# Substitutions in a minibinder against a bacterial short-chain dehydrogenase/reductase

The target is a bacterial enzyme of the short-chain dehydrogenase/reductase family. The modelled site lies mainly near its C-terminus, where helices, loops and a short strand present both hydrophobic and charged side chains.

Target sequence: MKAASVQAKTALVTGCSSGIGRAIAFQLRHQGWHVYPTARSEHDLAHLRSHGFQALQLDVLDPSSIQDCVSSLARRCPSGIGALVNNAGIVIPGAVEDLSREDLSKQFEVNVFGLQELTNTLIPTLRHQGWGRIVHISSIFGVLTAPMVGGYCASKYALEALANAQRMELRGSGVALSLIEPGAIRSNLRSNAMKHLQNKLSTKHHFHSEYKQTLKKQTASNQQTGKRMQSPEIVARKVHHAIASNHPKRRYFVTSEAQLGAIASRALPDFLIDRLMQSITP

Starting minibinder, 70 residues: GKEERRAAVVQNLVDDFESFLKKIVEKNGDTPEIRELNRLLTIVFYRYLEKNADNDEFYWEDDDDYDDDL

Backbone model:
């Protein structure tokens, strides 16, 4: 993908309290970028600041928070804004029949609407500069659907569609938009998703036994996986390529396992996708 | 070179695919249904590799990402 060279090594990175976002913030700073990581809570902001970051408060659910964050970023970056890395996201798990309108609304408010509003708020600045990088942390579940995470998949599919359209609309602007599609990466996203799932155990559902079993398996997996799970630094290196290269890719599948999922989504008929996903998911 | 990097990308995919098929059997058992699933997955996988042998976008890998002008 042809893009103008980035002329200011400054980056706004959302959702940096832990996991992939934290790894991105540290990796980009190590590579000489001036990183503005974001978090929602004062506790997480203080933690980021204790590591020397000029952390910015951002709640993507709040349009005035988005405006305040962008205004603060513009004041701090008089030579321009090099990159926006949209990493903030949530997973609200459950069978689709057990996802309330409120669950779905919250899933989309964070992963789609807030992300896109922040991105659109920066677009006029990036177009005027004639250079800049937009990176969305998506998921393999933006191109492949699985049971018990249908709401999350829906939000990532929506993100993928908006990103594809906006990438085409940015043609000739000098601004590039890239998608990062991680597979199995160690993060707090799964732990937080399990908290939402545990709340569903307070009500009897058709899938009650499956929810109990999933929570039991996740607890055992957390005890074992910390030693051999793919690290979020793998994602951070791809993000660095997307913002620093003169030839950023449209998509970065993070690990060959994610690439296999992408192949499956493009090549398998639906009945085989169904069998595959039923065989590999709880 | 470029040809050697592409061969390494394909070999990594093949190795991971074979490991993935073994995990499906391990999780679900070695049943006729699982053997048929794995057979069909194998057919589609190698057909997809063959179709994409000359597709430059297919060969995006960590080594390729860091060999550029960064």
């Amino acid at each position: 993908m042809k893009a103008a060279s980035v002329q200011a090594k400054t980056a706004l990175v959302t959702g940096c309290s832990s996991g992939i976002g934290r790894a991105i913030a540290f990796q980009l700073r190590h590579q000489g970028w001036h990183v503005y990581p974001t978090a929602r809570s004062e506790h997480d902001l203080a933690h980021l600041r204790s590591h020397g970051f000029q952390a910015l408060q951002l709640d993507v659910l709040d349009p005035s928070s988005i405006q305040d964050c962008v205004s603060s970023l513009a004041r701090r970056c008089p030579s321009g804004i090099g990159a926006l890395v949209n990493n903030a996201g949530i997973v609200i798990p459950g069978a689709v029949e057990d996802l309330s309108r409120e669950d779905l609304s919250k899933q989309f408010e964070v992963n789609v609407f807030g992300l896109q509003e922040l991105t659109n708020t920066l677009i006029p600045t990036l177009r005027h500069q004639g250079w800049g990088r937009i990176v969305h942390i998506s998921s393999i579940f933006g191109v492949l659907t699985a049971p018990m995470v249908g709401g999350y998949c829906a939000s990532k599919y929506a993100l993928e569609a908006l990103a594809n359209a906006q990438r085409m609309e940015l043609r000739g602007s000098g601004v590039a938009l890239s998608l990062i599609e991680p597979g199995a990466i160690r993060s707090n996203l799964r732990s937080n998703a399990m908290k939402h799932l545990q709340n569903k155990l307070s009500t009897k559902h058709h899938f009650h036994s499956e929810y109990k079993q999933t929570l039991k398996k996740q607890t055992a997996s957390n005890q074992q996986t910390g030693k051999r799970m793919q690290s979020p630094e793998i994602v951070a290196r791809k993000v660095h390529h997307a913002i620093a290269s003169n030839h950023p890719k449209r998509r970065y599948f993070v690990t060959s396992e994610a690439q296999l999922g992408a192949i499956a989504s493009r090549a398998l008929p639906d009945f085989l996708i169904d069998r595959l996903m039923q065989s590999i998911t709880p | 070179g470029k040809e050697e990097r592409r061969a390494a990308v394909v070999q990594n995919l093949v190795d991971d695919f074979e490991s993935f098929l073994k995990k499906i059997v391990e999780k679900n058992g070695d049943t006729p249904e699982i053997r048929e699933l794995n057979r069909l997955l194998t057919i589609v996988f190698y057909r997809y590799l063959e179709k994409n042998a000359d597709n430059d976008e297919f060969y995006w890998e960590d080594d390729d990402d860091y060999d550029d002008d960064l």

All structures and binding outcomes here are computed, and none comes from measurement. Each candidate makes one substitution in the baseline, meaning the best design so far. The starting design has no reliably predicted position on the target.

## Leu13 to Tyr

In the prediction, Leu13 to Tyr seems unfavorable to binding. It puts a larger aromatic side chain into the binder's first helix. Neither version docks with confidence, so contacts cannot explain the decline, and Leu13 stays.

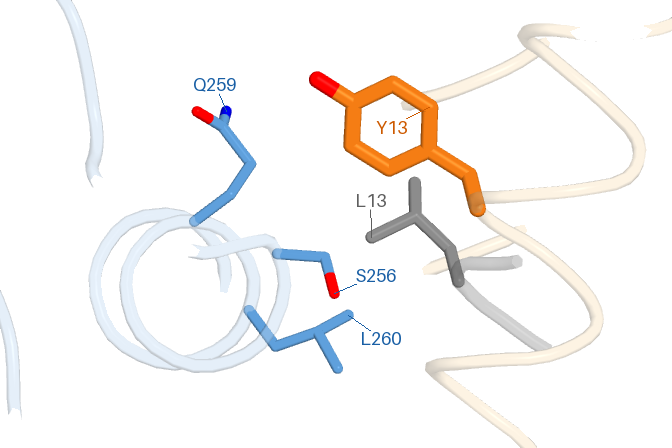
Leu13 to Tyr near target Ser256, Gln259 and Leu260, with the old side chain gray, the new one orange and target residues blue. Here and below, any dashes link polar atoms that lie close in one sampled model; a bond that most other predictions lack is treated as absent in the text.

## Phe45 to Trp

When Phe45 to Trp goes into the binder, predicted affinity falls. This second-helix position stays aromatic but gains bulk. Placement is uncertain before and after, leaving the cause open, and the baseline is unchanged.

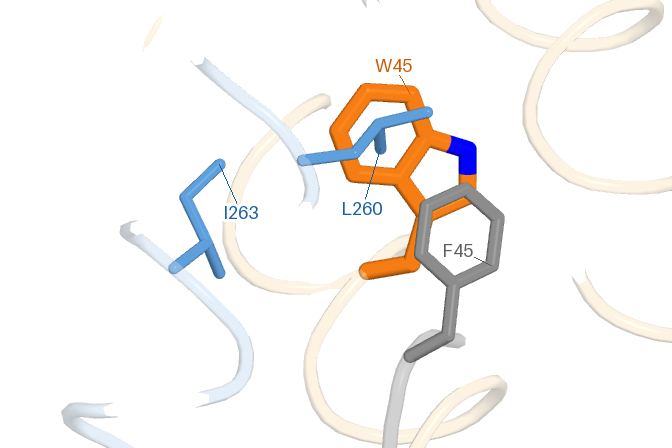
Phe45 to Trp beside target Leu260 and Ile263.

## Tyr66 to Thr

If the binder takes on Tyr66 to Thr, its engagement with the target is expected to weaken. A small polar side chain replaces a ring in the binder's C-terminal loop. There is no dependable pose for either design to show what is lost, and Tyr66 is kept.

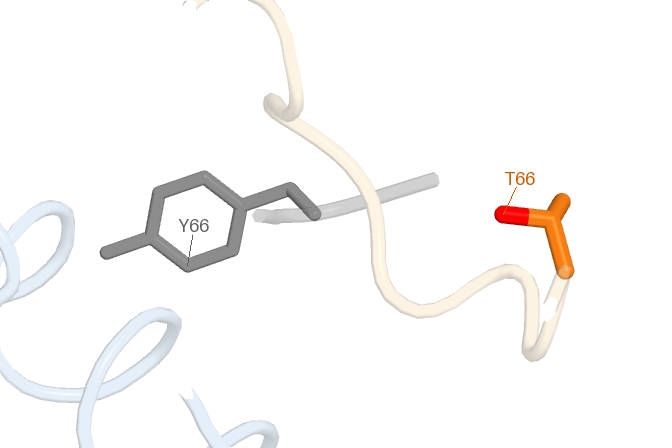
Tyr66 to Thr, with the old binder laid onto the new pose and no target residue close enough to draw.

## Leu41 to Arg

The computed binding change for Leu41 to Arg is a decrease. The substitution adds a positive charge at a hydrophobic position in the binder's second helix. That may remove useful nonpolar surface, but both poses are too uncertain to tell. The starting design remains the baseline.

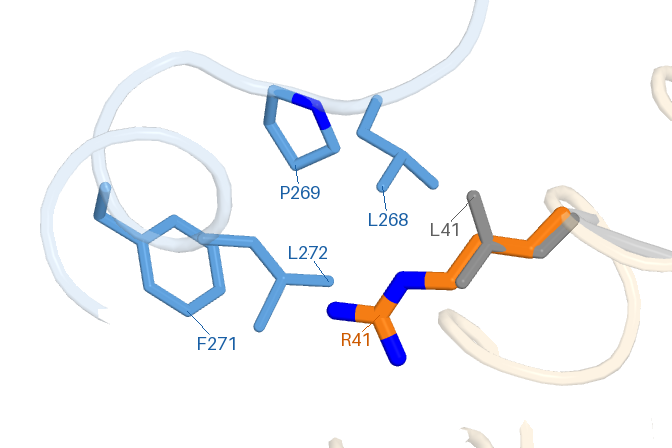
Leu41 to Arg near target Leu268, Pro269, Phe271 and Leu272, with the old binder laid onto the new pose.

## Glu33 to Asp

Put simply, Glu33 to Asp is predicted to make the binder stick more tightly. The complex now has a confident pose, in which Asp33 of the binder's second helix makes a backbone hydrogen bond to target Arg275.

The side chain keeps its charge and loses one carbon. Because the bond involves backbone, it does not directly explain the preference. Aspartate often stabilizes the start of a helix, which might help here. Asp33 is carried forward.

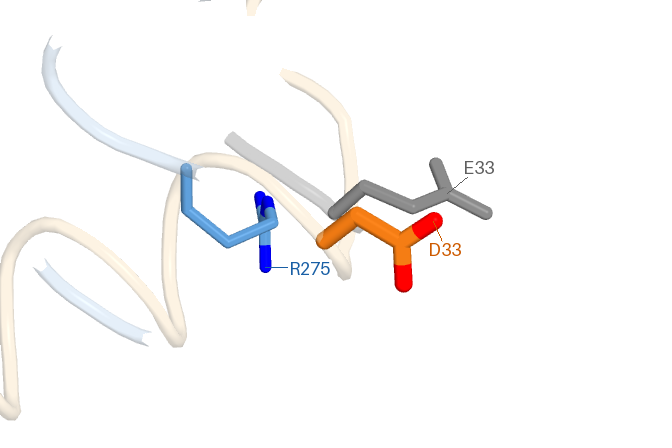
Glu33 to Asp beside target Arg275.

## Leu37 to Val

The Leu37 to Val form grips the target far less tightly in the model. In the baseline, Leu37 extends from the second helix to rest against target Arg275. With valine, the binder no longer docks reliably. Valine is shorter and less suited to helices, so it may both miss the arginine's aliphatic stem and unsettle the backbone. Leu37 stays.

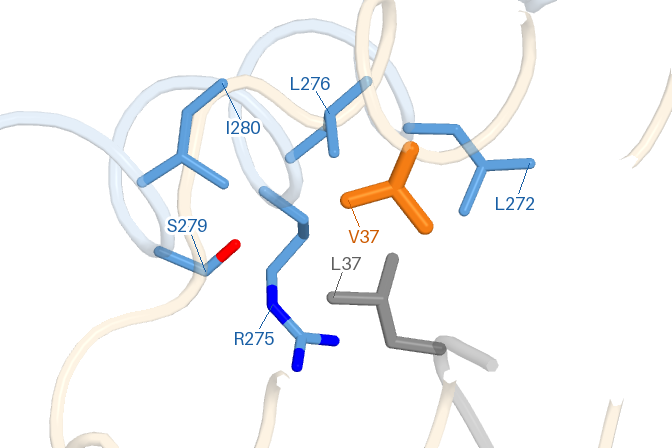
Leu37 to Val laid onto the earlier pose, near target Leu272, Arg275, Leu276, Ser279 and Ile280.

## Val44 to Tyr

Placed in the baseline, Val44 to Tyr seems favorable to predicted binding. Valine at this second-helix position touches target Ala267 and Leu268, whereas tyrosine lies against Leu268, Pro269 and Leu272.

Elsewhere, binder Leu13 loses contact with target Ser256, and binder Tyr59 loses a backbone hydrogen bond to target Lys249. The ring's broader coverage of a hydrophobic patch plausibly outweighs these losses. Tyr44 joins Asp33 in the baseline.

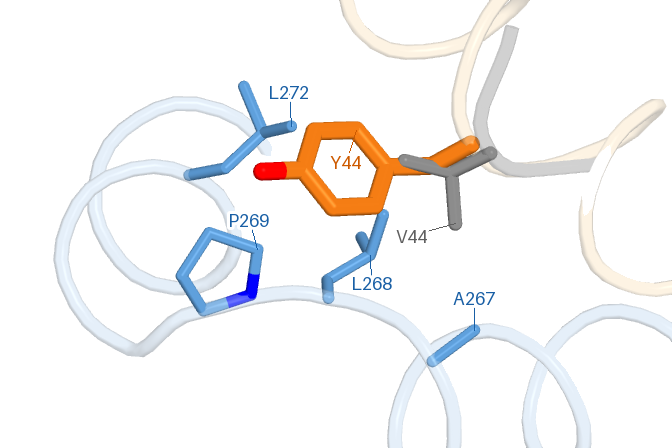
Val44 to Tyr among target Ala267, Leu268, Pro269 and Leu272.

## Trp60 to Asp

When Trp60 to Asp enters the binder, computed affinity falls sharply. Trp60, in the third helix, sits against target Phe253 and Gln259, while the aspartate candidate has no trustworthy pose. A small carboxylate is probably a poor replacement for a broad ring next to the target's phenylalanine. Trp60 is retained.

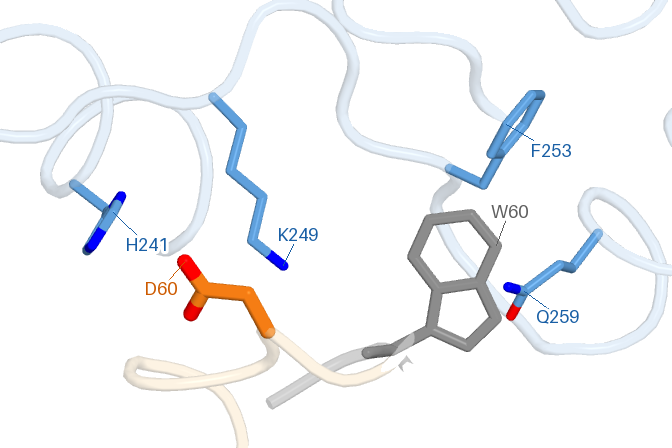
Trp60 to Asp with target His241, Lys249, Phe253 and Gln259.

## Asp62 to Phe

If the binder takes on Asp62 to Phe, its engagement is predicted to be greatly enhanced. Asp62, in the third helix, only grazes target Lys249. Phenylalanine nestles against target Phe253, Gln259, Ala262 and Ile263 and makes a backbone hydrogen bond to Gln259.

The wider interface also shifts. Binder Tyr48 gains packing and a hydrogen bond with target Arg266. Binder Phe20 meets target Leu260 as binder Leu13 and Phe45 leave it, and binder Asp16 loses its hydrogen bond to target Ser256. The gain likely reflects both this rearrangement and a ring covering a largely nonpolar patch. Phe62 is carried forward.

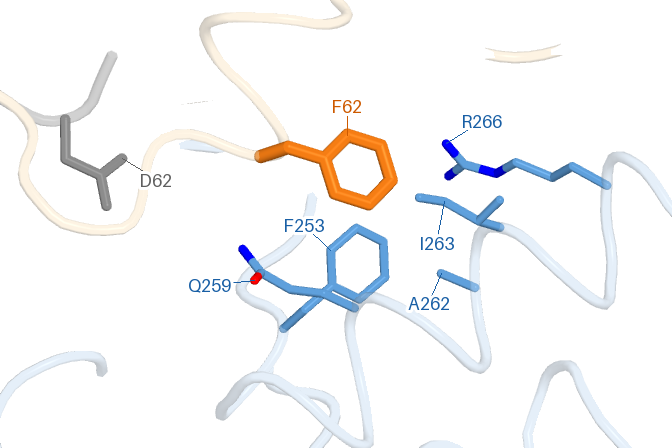
Asp62 to Phe near target Phe253, Gln259, Ala262, Ile263 and Arg266, with the old binder laid onto the new pose.

## Leu13 to Phe

For Leu13 to Phe, the modelled change in binding is a decrease. Both side chains reach from the first helix to target Gln259 and Ile263, so the ring finds no new partner.

Binder Asp16 gains contact with target Leu260, but binder Tyr48 loses its hydrogen bond to target Arg266, and binder Phe62 parts from target Ile263. The added bulk may displace better interactions nearby. Leu13 stays.

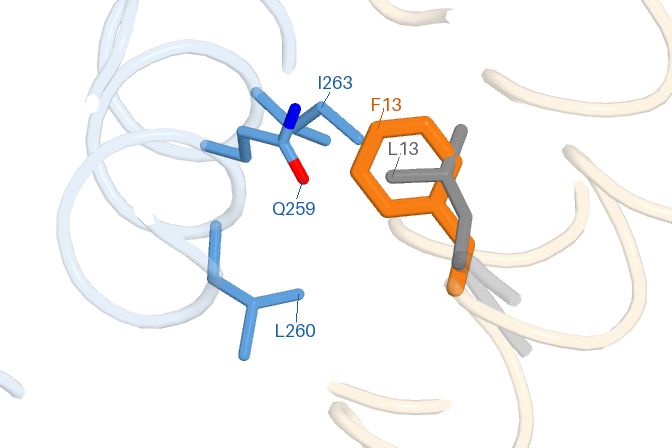
Leu13 to Phe beside target Gln259, Leu260 and Ile263.

## Leu40 to Glu

In short, Leu40 to Glu is expected to make the binder stick much less tightly. Leu40, in the second helix, presses against target Leu272, and with glutamate the docking becomes uncertain. Two leucines can meet and shed water favorably, whereas burying a carboxylate there would probably be costly. The baseline keeps Leu40.

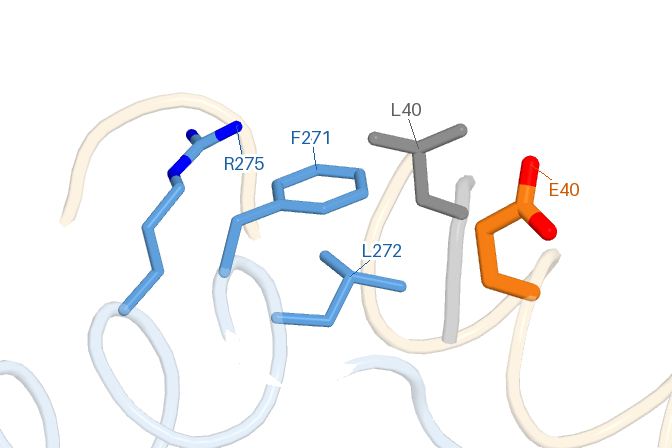
Leu40 to Glu laid onto the earlier pose, near target Phe271, Leu272 and Arg275.

## Asp63 to Lys

The Asp63 to Lys form has a far weaker predicted grip on the target. Asp63, in the loop after the binder's third helix, makes a backbone hydrogen bond to target Lys249. The lysine candidate cannot be placed with confidence. Lysine could in principle make the same backbone bond, so charge repulsion or an altered loop shape is a plausible cause. Asp63 remains.

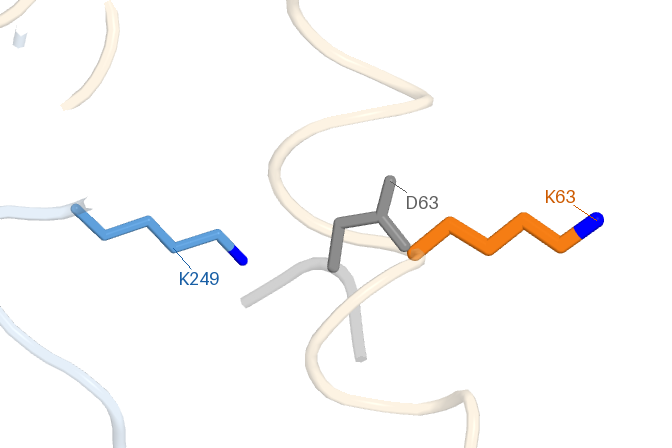
Asp63 to Lys beside target Lys249.

## Leu70 to Phe

Leu70 to Phe seems strongly unfavorable to modelled binding. The binder's terminal leucine tucks against target His241, Ala244 and Ser245, while phenylalanine finds no consistent contact. Neighboring binder Asp69 also loses its hydrogen bond to target Ser245. The rigid ring may fit poorly where leucine sits, loosening the end of the tail. Leu70 is kept.

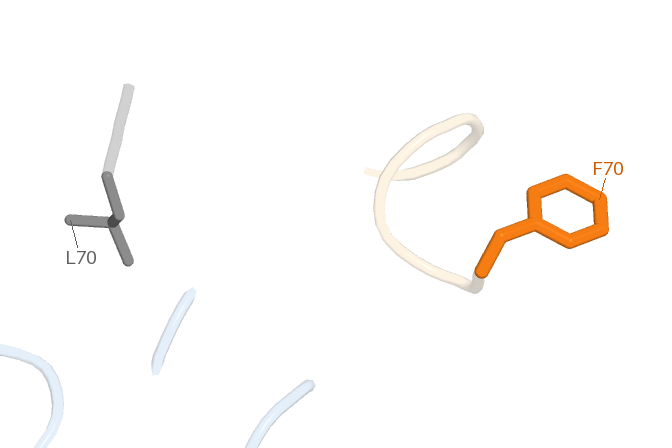
Leu70 to Phe, with the old binder laid onto the new pose and no target residue near enough to show.

## Leu13 to Tyr in the updated baseline

When Leu13 to Tyr goes into the current baseline, predicted affinity falls. This time the contacts can be compared, and tyrosine touches target Gln259 and Ile263 just as leucine does.

Binder Trp60 gains contact with target His247, and binder Phe62 with target Arg266. However, binder Tyr48 loses its hydrogen bond to Arg266, Phe62 loses its backbone bond to Gln259, and binder Leu70 leaves target Ser245. As with phenylalanine, a ring at this first-helix position appears to disturb the fit elsewhere. The baseline stands.

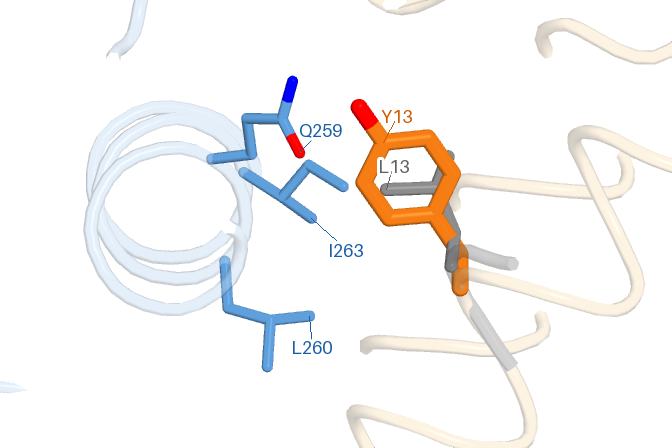
Leu13 to Tyr beside target Gln259, Leu260 and Ile263.

## The resulting design

The best design in the series combines Glu33 to Asp, Val44 to Tyr and Asp62 to Phe. It ranks far above the start in predicted binding and has a confidently modelled interface.

Final sequence: GKEERRAAVVQNLVDDFESFLKKIVEKNGDTPDIRELNRLLTIYFYRYLEKNADNDEFYWEFDDDYDDDL

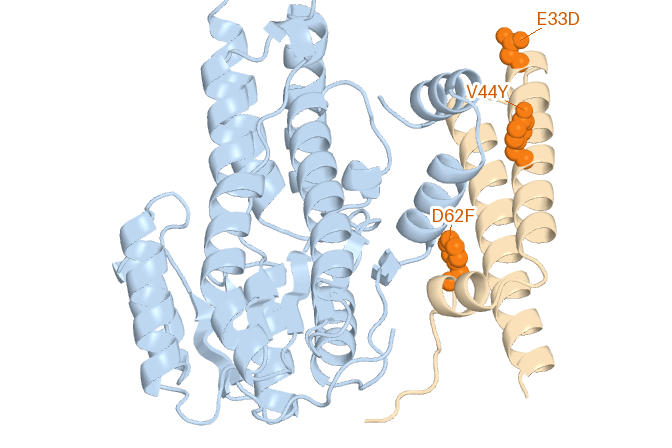
The whole final complex, with the target pale blue, the binder pale orange and side chains that differ from the start as orange spheres.

## What this target wants from a binder

The predictions favor aromatic rings on two largely hydrophobic patches. Binder Phe62, the source of the largest gain, covers the area around target Phe253 and Ile263, while binder Tyr44 covers target Leu268, Pro269 and Leu272. Tryptophan is also preferred to aspartate at binder position 60, although that comparison predates Phe62, and Trp60 ends up against target Lys249.

Leucine is favored at binder positions 13, 37, 40 and 70, which meet target Ile263, Arg275, Leu272 and His241, respectively. Aspartate is favored at binder positions 33 and 63, with backbone hydrogen bonds to target Arg275 and Lys249. Binder Leu41, Phe45 and Tyr66 add packing in the final model, consistent with the early declines on replacing them. Binder Glu57, Glu61 and Asp64 form salt bridges with target Arg250, Arg266 and Lys238, respectively, though no candidate tests them.

The predictions argue against adding charge at binder positions 40, 41 and 60, reversing it at 63, or shrinking the side chains at 37 and 66. They also disfavor rings at 13 and 70 and a larger ring at 45. Extra bulk appears to help where it reaches more nonpolar target surface while leaving the overall fit sound.